A protein surface crowded with carboxylates poses a chemical problem: a binder must displace the water around those charges and repay the cost, while also fitting the nonpolar groups between them. The site studied here, on ribulose-phosphate 3-epimerase from a Paceibacterota bacterium, was such a surface. All structures and effects on binding came from computational prediction, and none was measured.

Target sequence: MQISPAILTDSLATFSQQLELVKEVPEIKTIQIDIVDAIFADNITLNPSDLVDFDFGKLLIDFHLMTEEPMDYVWELIDCGQQLPTQSVIAQVEKMSYQLDFLEEVKKAGWQAGLAINLFTPLETIEEAAWEYLDQVLLMAVEAGEQGQGFNFSVFAKIEELKILIKKFNKESKISIDGGIKIEQLKFLQKAGVDQIAVGSALFNAESFKNEYNKLKKELA

Starting minibinder, 87 residues: MDELREALKARARARLRRIAARRGGDVLPAAEEFLANEDNLDRAFDAARERFPDLFENVTTPRDLRLLQLIVEDKVDRAFYRRRRRR

Folding the sequences together gives this model.
Amino acid sequence: MQISPAILTDSLATFSQQLELVKEVPEIKTIQIDIVDAIFADNITLNPSDLVDFDFGKLLIDFHLMTEEPMDYVWELIDCGQQLPTQSVIAQVEKMSYQLDFLEEVKKAGWQAGLAINLFTPLETIEEAAWEYLDQVLLMAVEAGEQGQGFNFSVFAKIEELKILIKKFNKESKISIDGGIKIEQLKFLQKAGVDQIAVGSALFNAESFKNEYNKLKKELA
Amino acid sequence: MDELREALKARARARLRRIAARRGGDVLPAAEEFLANEDNLDRAFDAARERFPDLFENVTTPRDLRLLQLIVEDKVDRAFYRRRRRR
Repeated sequence: MQISPAILTDSLATFSQQLELVKEVPEIKTIQIDIVDAIFADNITLNPSDLVDFDFGKLLIDFHLMTEEPMDYVWELIDCGQQLPTQSVIAQVEKMSYQLDFLEEVKKAGWQAGLAINLFTPLETIEEAAWEYLDQVLLMAVEAGEQGQGFNFSVFAKIEELKILIKKFNKESKISIDGGIKIEQLKFLQKAGVDQIAVGSALFNAESFKNEYNKLKKELA
Repeated sequence: MDELREALKARARARLRRIAARRGGDVLPAAEEFLANEDNLDRAFDAARERFPDLFENVTTPRDLRLLQLIVEDKVDRAFYRRRRRR
């Protein structure tokens, strides 16, 4: 199970500080960058174009779009081009007009494509035709983009349901979890067959980012 | 004249210009063309105000102002990138 630090901020200074913390741990290959537009959730972040001057080193970026009409952000990312080391683009389905169009454009740009499902959104919201393009499904264990929520264990029932859909439609699809993840959930998520987790405040608010990352990795060993 | 309106537009203009300059290629000329039409900024500002009217009417803290700046900047970004997707 892979651990990706997740950066959610409206501050270039905070982004710079958090990126440097991540770069000090060479085992970390991927970061998640959360994009929130104040419409999807009661929060707002920097946009991808704000980030083009940062040195990501060897890191790859998974963008998590918590926005209205995430296709508009795909256009921004295409315009950024190789100035960002984009690996994947994952968008919340709940304010998206056309799942297939989104996924096709992401794949055409050369990125892995994913859909994210909010805590109370049913998995049936994913259109059957979308499964061919889905490299990843991201399940939120909290309400997307909101702060101060604890990990909701009801997500485990969704993980089991999602595994059935993956077997049926696309065995190559990966399962990702985001929201309120701390050390006490790691073993349960690993046992459930989760491929990747996004961890934000548990890492960045720790006294030592590096030591906390190492604790999470040891828990999985 | 709405002094907040003009300040938010000026900040969004300066930000888009700065971002486009860092990108190079045809991005800076496209941003200058977009910004030369004041209607583009006015429509983006009006879209932000329509979606968040209480924030625009009740600016009381530095955090409120920062939120409005980010919201207006995002609406300018959406308008600019939608225009560029013409191919």

Each candidate was made from, and compared with, the best design so far, called the template.

The first candidate combined V27I, in helix 2, with F52H, in a loop. Binder Val27 had no stable contact, while Phe52 lay against target Ala38 and Ile39. The modelled interface improved, and both mutations entered the template. Ile27 grazed target Asp79, His52 kept only Ala38, and binder Arg85 gained a salt bridge to target Glu105. Neither mutation could be credited alone.

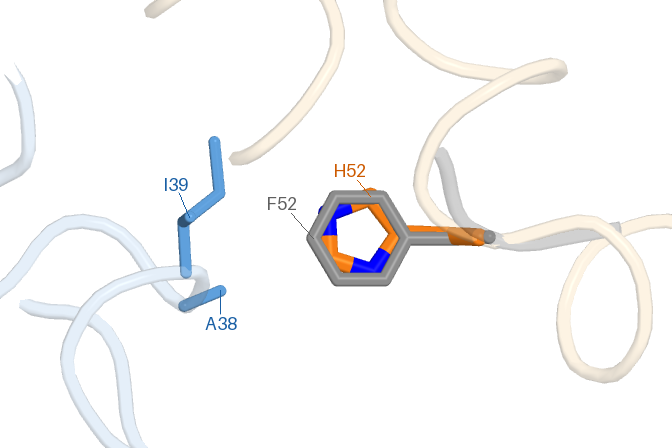
F52H beside target Ala38 and Ile39, with the old side chain gray, the new one orange and target residues blue. Throughout, dashed lines are the polar contacts of just the one model drawn; the text counts only contacts that most of the models share.

R15Y and R51K altered two binder arginines: Arg15 in helix 1 paired with target Asp50, and Arg51 in helix 3 paired with target Glu68 while resting on Ile39. This candidate underperformed badly in silico. It could not be placed confidently on the target. Lysine kept its charge and tyrosine did not, so losing the Asp50 pairing was a plausible but unproven cause.

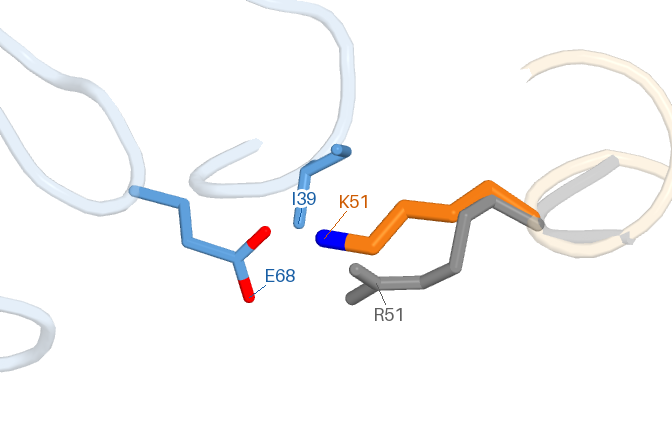
R51K, overlaid on the template's pose, with target Ile39 and Glu68.

In helix 5, R84V replaced an arginine that lay along target Asp79 and formed a salt bridge with it. The modelled interface deteriorated. Val84 found no lasting partner, and binder Arg85 lost its bridge to target Glu105. A short, neutral side chain presumably lacked both the reach and the charge to engage Asp79.

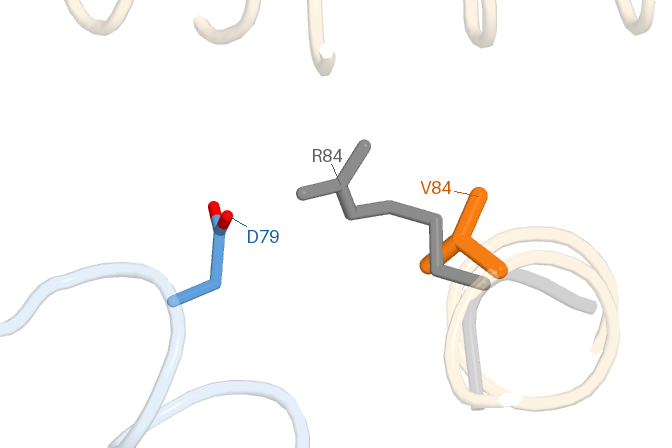
R84V with target Asp79.

Next came H52R with D74R. Binder His52 touched target Ala38, and Asp74 in helix 5 hydrogen-bonded to target Asn47 and Tyr73. In silico, the pair greatly underperformed the template. Arg52 bonded to the target's Ala38 backbone and paired with its Asp42, while Arg74 traded the original hydrogen bonds for ones to the backbone of target Val36 and Thr45. Binder Arg66 and Leu70 also let go of target Asp10. The new polar contacts apparently did not make up for those displaced.

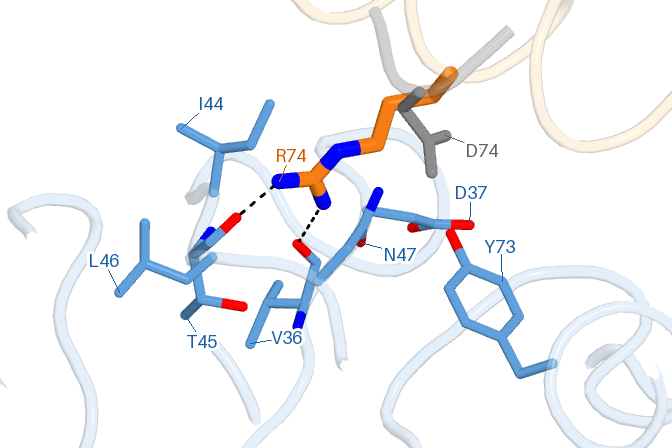
D74R among target Val36, Asp37, Ile44, Thr45, Leu46, Asn47 and Tyr73.

R22A shortened a helix 1 arginine that was salt-bridged to target Asp53. The candidate outperformed the template in silico and replaced it. Ala22 only brushed target Asp53 and Gln83; binder Tyr81 gained a hydrogen bond to target Ser49, and the bridge from binder Arg85 to Glu105 lapsed. Perhaps the Asp53 pairing had never repaid the cost of desolvating and ordering a long side chain.

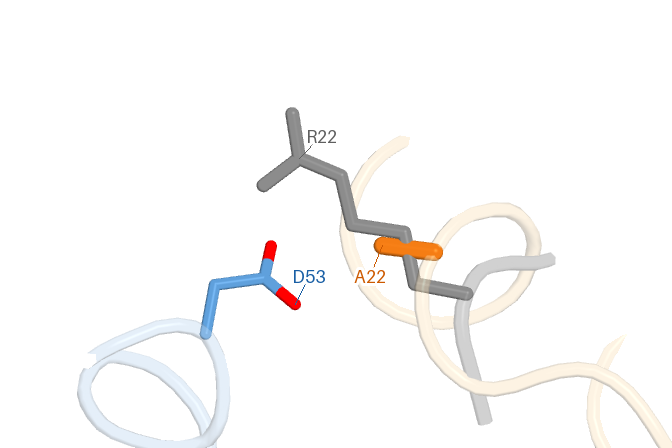
R22A with target Asp53.

I19Y and A22H placed rings on helix 1, where Ile19 had rested on target Ser49 and Ala22 had lightly met Asp53 and Gln83. The modelled interface deteriorated sharply. Tyr19 reached target Ser49 and Val52, and His22 lay against Asp53, but binder Arg23, Arg66 and Asp77 lost contacts with target Asp79, Asp10 and Asn47, respectively. Such scattered losses suggested that the added bulk disturbed the binder's seating.

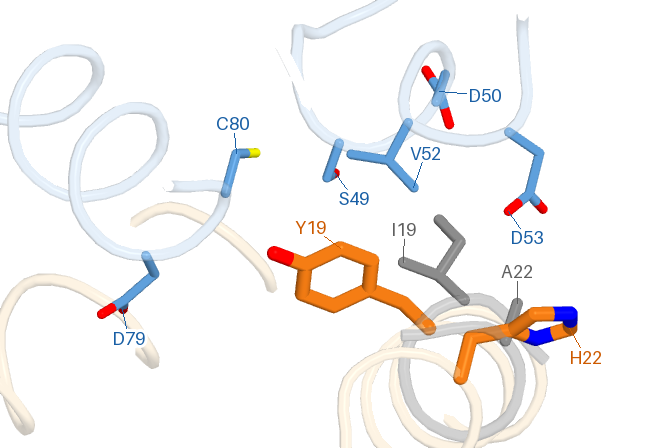
I19Y and A22H with target Ser49, Asp50, Val52, Asp53, Asp79 and Cys80.

Another candidate joined R51D to Y81F. Binder Arg51 contacted target Ile39 and Glu68, while Tyr81 in helix 5 bonded to target Ser49 and covered Glu76 and Asp79. It underperformed by a wide margin in silico. Phe81 kept the packing without the hydrogen bond, and Asp51 scarcely reached Ile39. Reversing a charge near Glu68 was a likely liability, though its effect was not isolated.

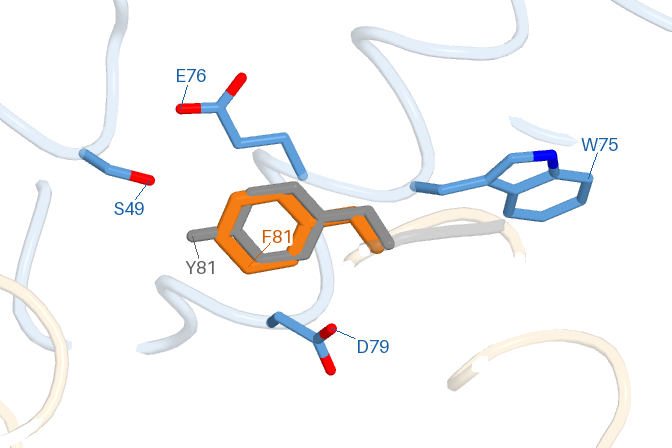
Y81F with target Ser49, Trp75, Glu76 and Asp79.

L70N and D77Q both fell in helix 5. Binder Leu70 sat against target Asp10 and Ile44, and Asp77 hydrogen-bonded to target Asn47, close to the like charge of Glu76. The modelled interface deteriorated severely. The binder adopted a different pose, with Asn70 on target Asp72 and Gln77 skimming Ala38 and Ile44. One or both original residues probably helped hold the helix in register.

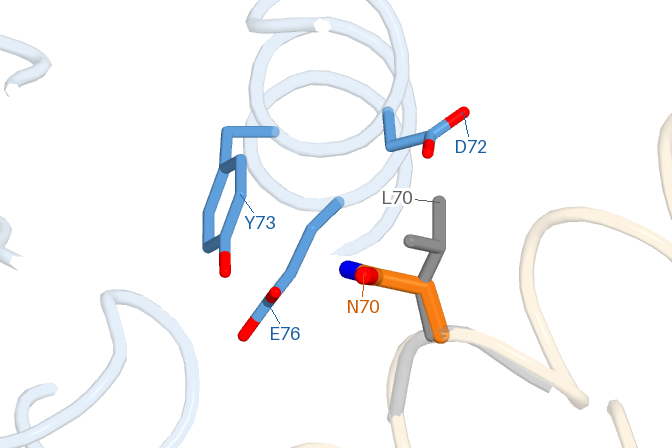
L70N, with the template overlaid on the new pose, near target Asp72, Tyr73 and Glu76.

On the same helix, R66Y and K75Y replaced an arginine bonded to the backbone of target Asp10 and a lysine in faint contact with target Ile39. This pair heavily underperformed in silico. No reliable pose emerged, so contacts could not show whether lost charge or added bulk was responsible.

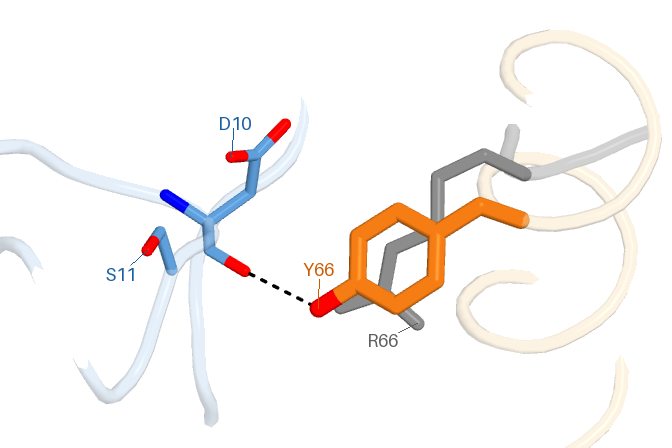
R66Y with target Asp10 and Ser11.

R23L changed a helix 1 arginine that lay across target Val52, Asp79, Cys80 and Gln83, hydrogen-bonding to Gln83 and the Asp79 backbone. The modelled interface improved greatly, and this became the template. Leu23 nestled against Val52 and Cys80, and both it and binder Ala22 made backbone hydrogen bonds to Gln83, although binder Tyr81 lost its bond to target Ser49. Leucine probably covered this nonpolar patch without the cost of burying a charge.

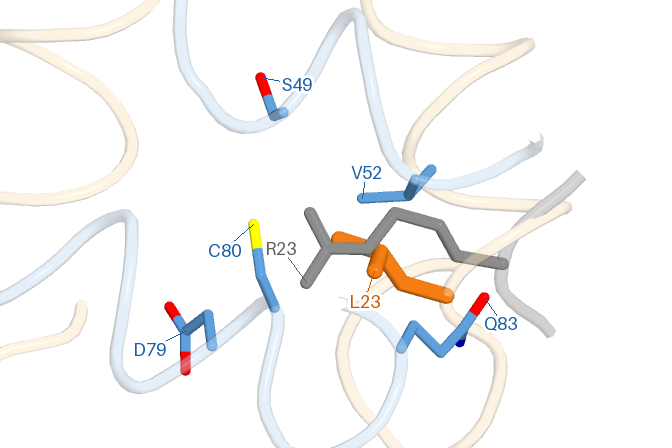
R23L with target Ser49, Val52, Asp79, Cys80 and Gln83.

R82K exchanged one cation for another in helix 5, where arginine paired with target Asp72 and leaned on Trp75. The modelled interface was essentially unchanged, and the template stayed. Lys82 made only glancing contact with either residue, suggesting that the arginine's closer contacts added little.

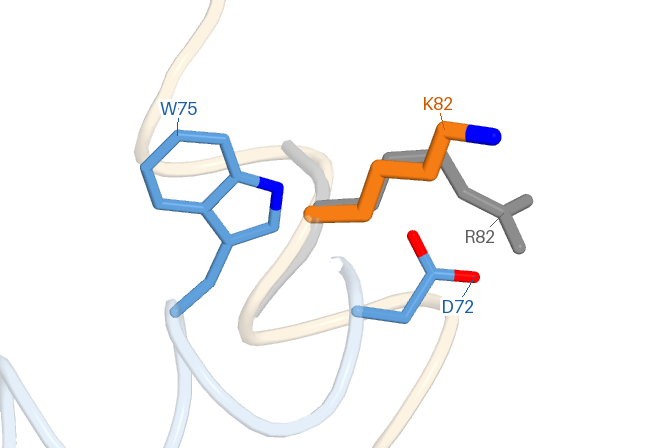
R82K with target Asp72 and Trp75.

A22I was tested with R84L. Binder Ala22 bonded through its backbone to target Gln83, and Arg84 paired with target Asp79. The candidate underperformed in silico. Ile22 met target Val52 and Asp53, but the backbone bonds from binder positions 22 and 23 to Gln83 disappeared. Leu84 touched Asp79 without a salt bridge. That loss echoed R84V, although either mutation could have contributed.

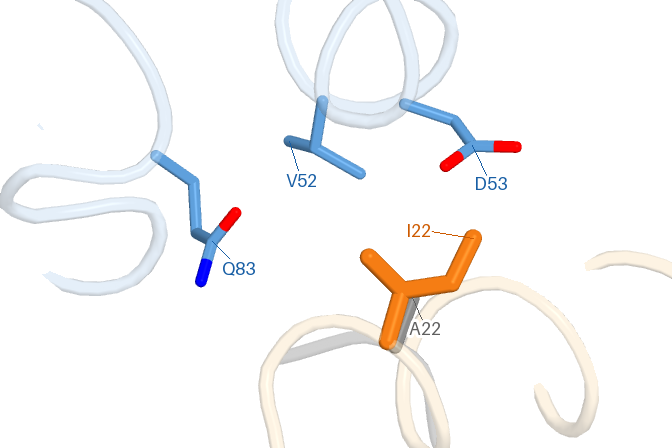
A22I with target Val52, Asp53 and Gln83.

At the binder's C-terminus, R87A removed an arginine paired with target Glu105. Candidate and template performed about equally in silico, so the template was kept. Ala87 had no persistent contact; a salt bridge from a presumably mobile tail seemed dispensable.

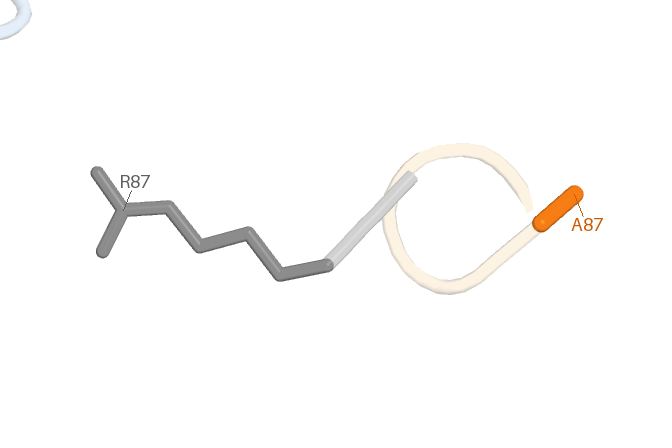
R87A, with the template overlaid on the new pose and no target residue near enough to draw.

L23E put a carboxylate where binder Leu23 met target Val52 and Cys80. A large deterioration of the modelled interface followed. Glu23 retained those neighbours and the backbone bond to target Gln83, and both it and binder Tyr81 gained hydrogen bonds to target Ser49. The likely penalty was a charge pressed against nonpolar groups in acidic surroundings.

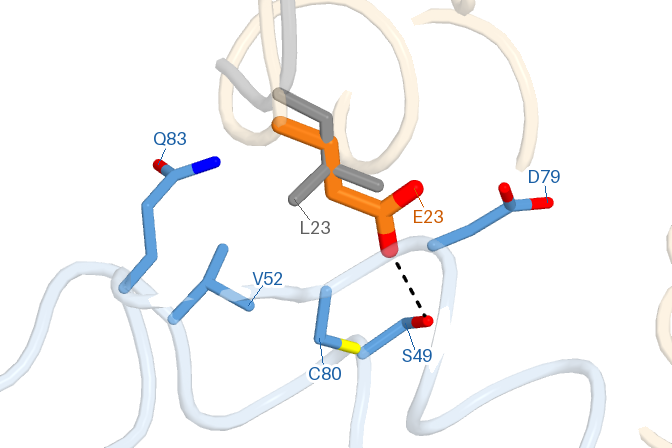
L23E with target Ser49, Val52, Asp79, Cys80 and Gln83.

R15Q substituted a neutral amide for the helix 1 arginine bridged to target Asp50. In silico, it underperformed the template. Gln15 still hydrogen-bonded to Asp50, but binder Asp77 lost its bond to target Asn47. Here a hydrogen bond apparently could not replace an ion pair.

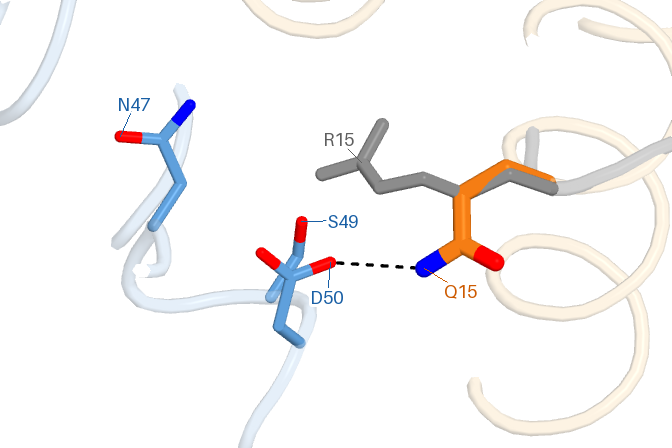
R15Q with target Asn47, Ser49 and Asp50.

The best design overall carried R22A, R23L, V27I and F52H. It far outperformed the starting binder in silico, and its interface was predicted with confidence.

Final sequence: MDELREALKARARARLRRIAAALGGDILPAAEEFLANEDNLDRAFDAARERHPDLFENVTTPRDLRLLQLIVEDKVDRAFYRRRRRR

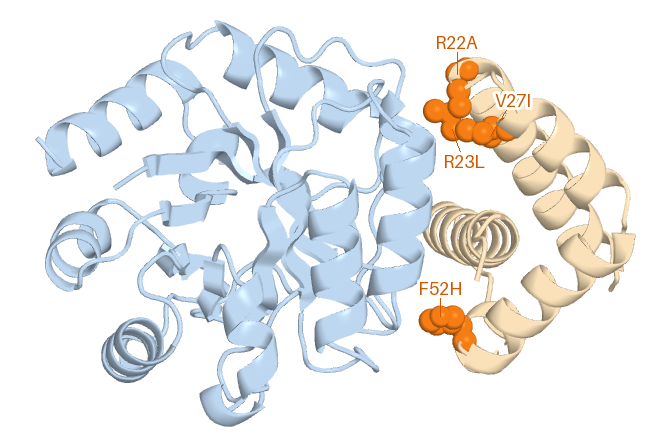
The final complex, with the target pale blue, the binder pale orange and side chains that differ from the start as orange spheres.

The predictions favored, most clearly, a nonpolar side chain such as leucine at binder position 23, against target Val52 and Cys80, with a small residue beside it at 22. They also favored arginine at 15 and 84, facing target Asp50 and Asp79, whereas position 82 tolerated lysine and 87 tolerated alanine. Ile27 and His52 were supported only as a pair.

Paired mutations gave less certain grounds for keeping binder Ile19 and Leu70 for aliphatic packing, Tyr81 for aromatic packing, Arg51 opposite target Glu68, and the binder's hydrogen-bonding Arg66, Asp74 and Asp77. The predictions disfavored either charge at position 23, rings at 19 and 22 together, and the neutral replacements tried at 15 and 84. Even on this acidic surface, positive charge helped the modelled interface only in particular places.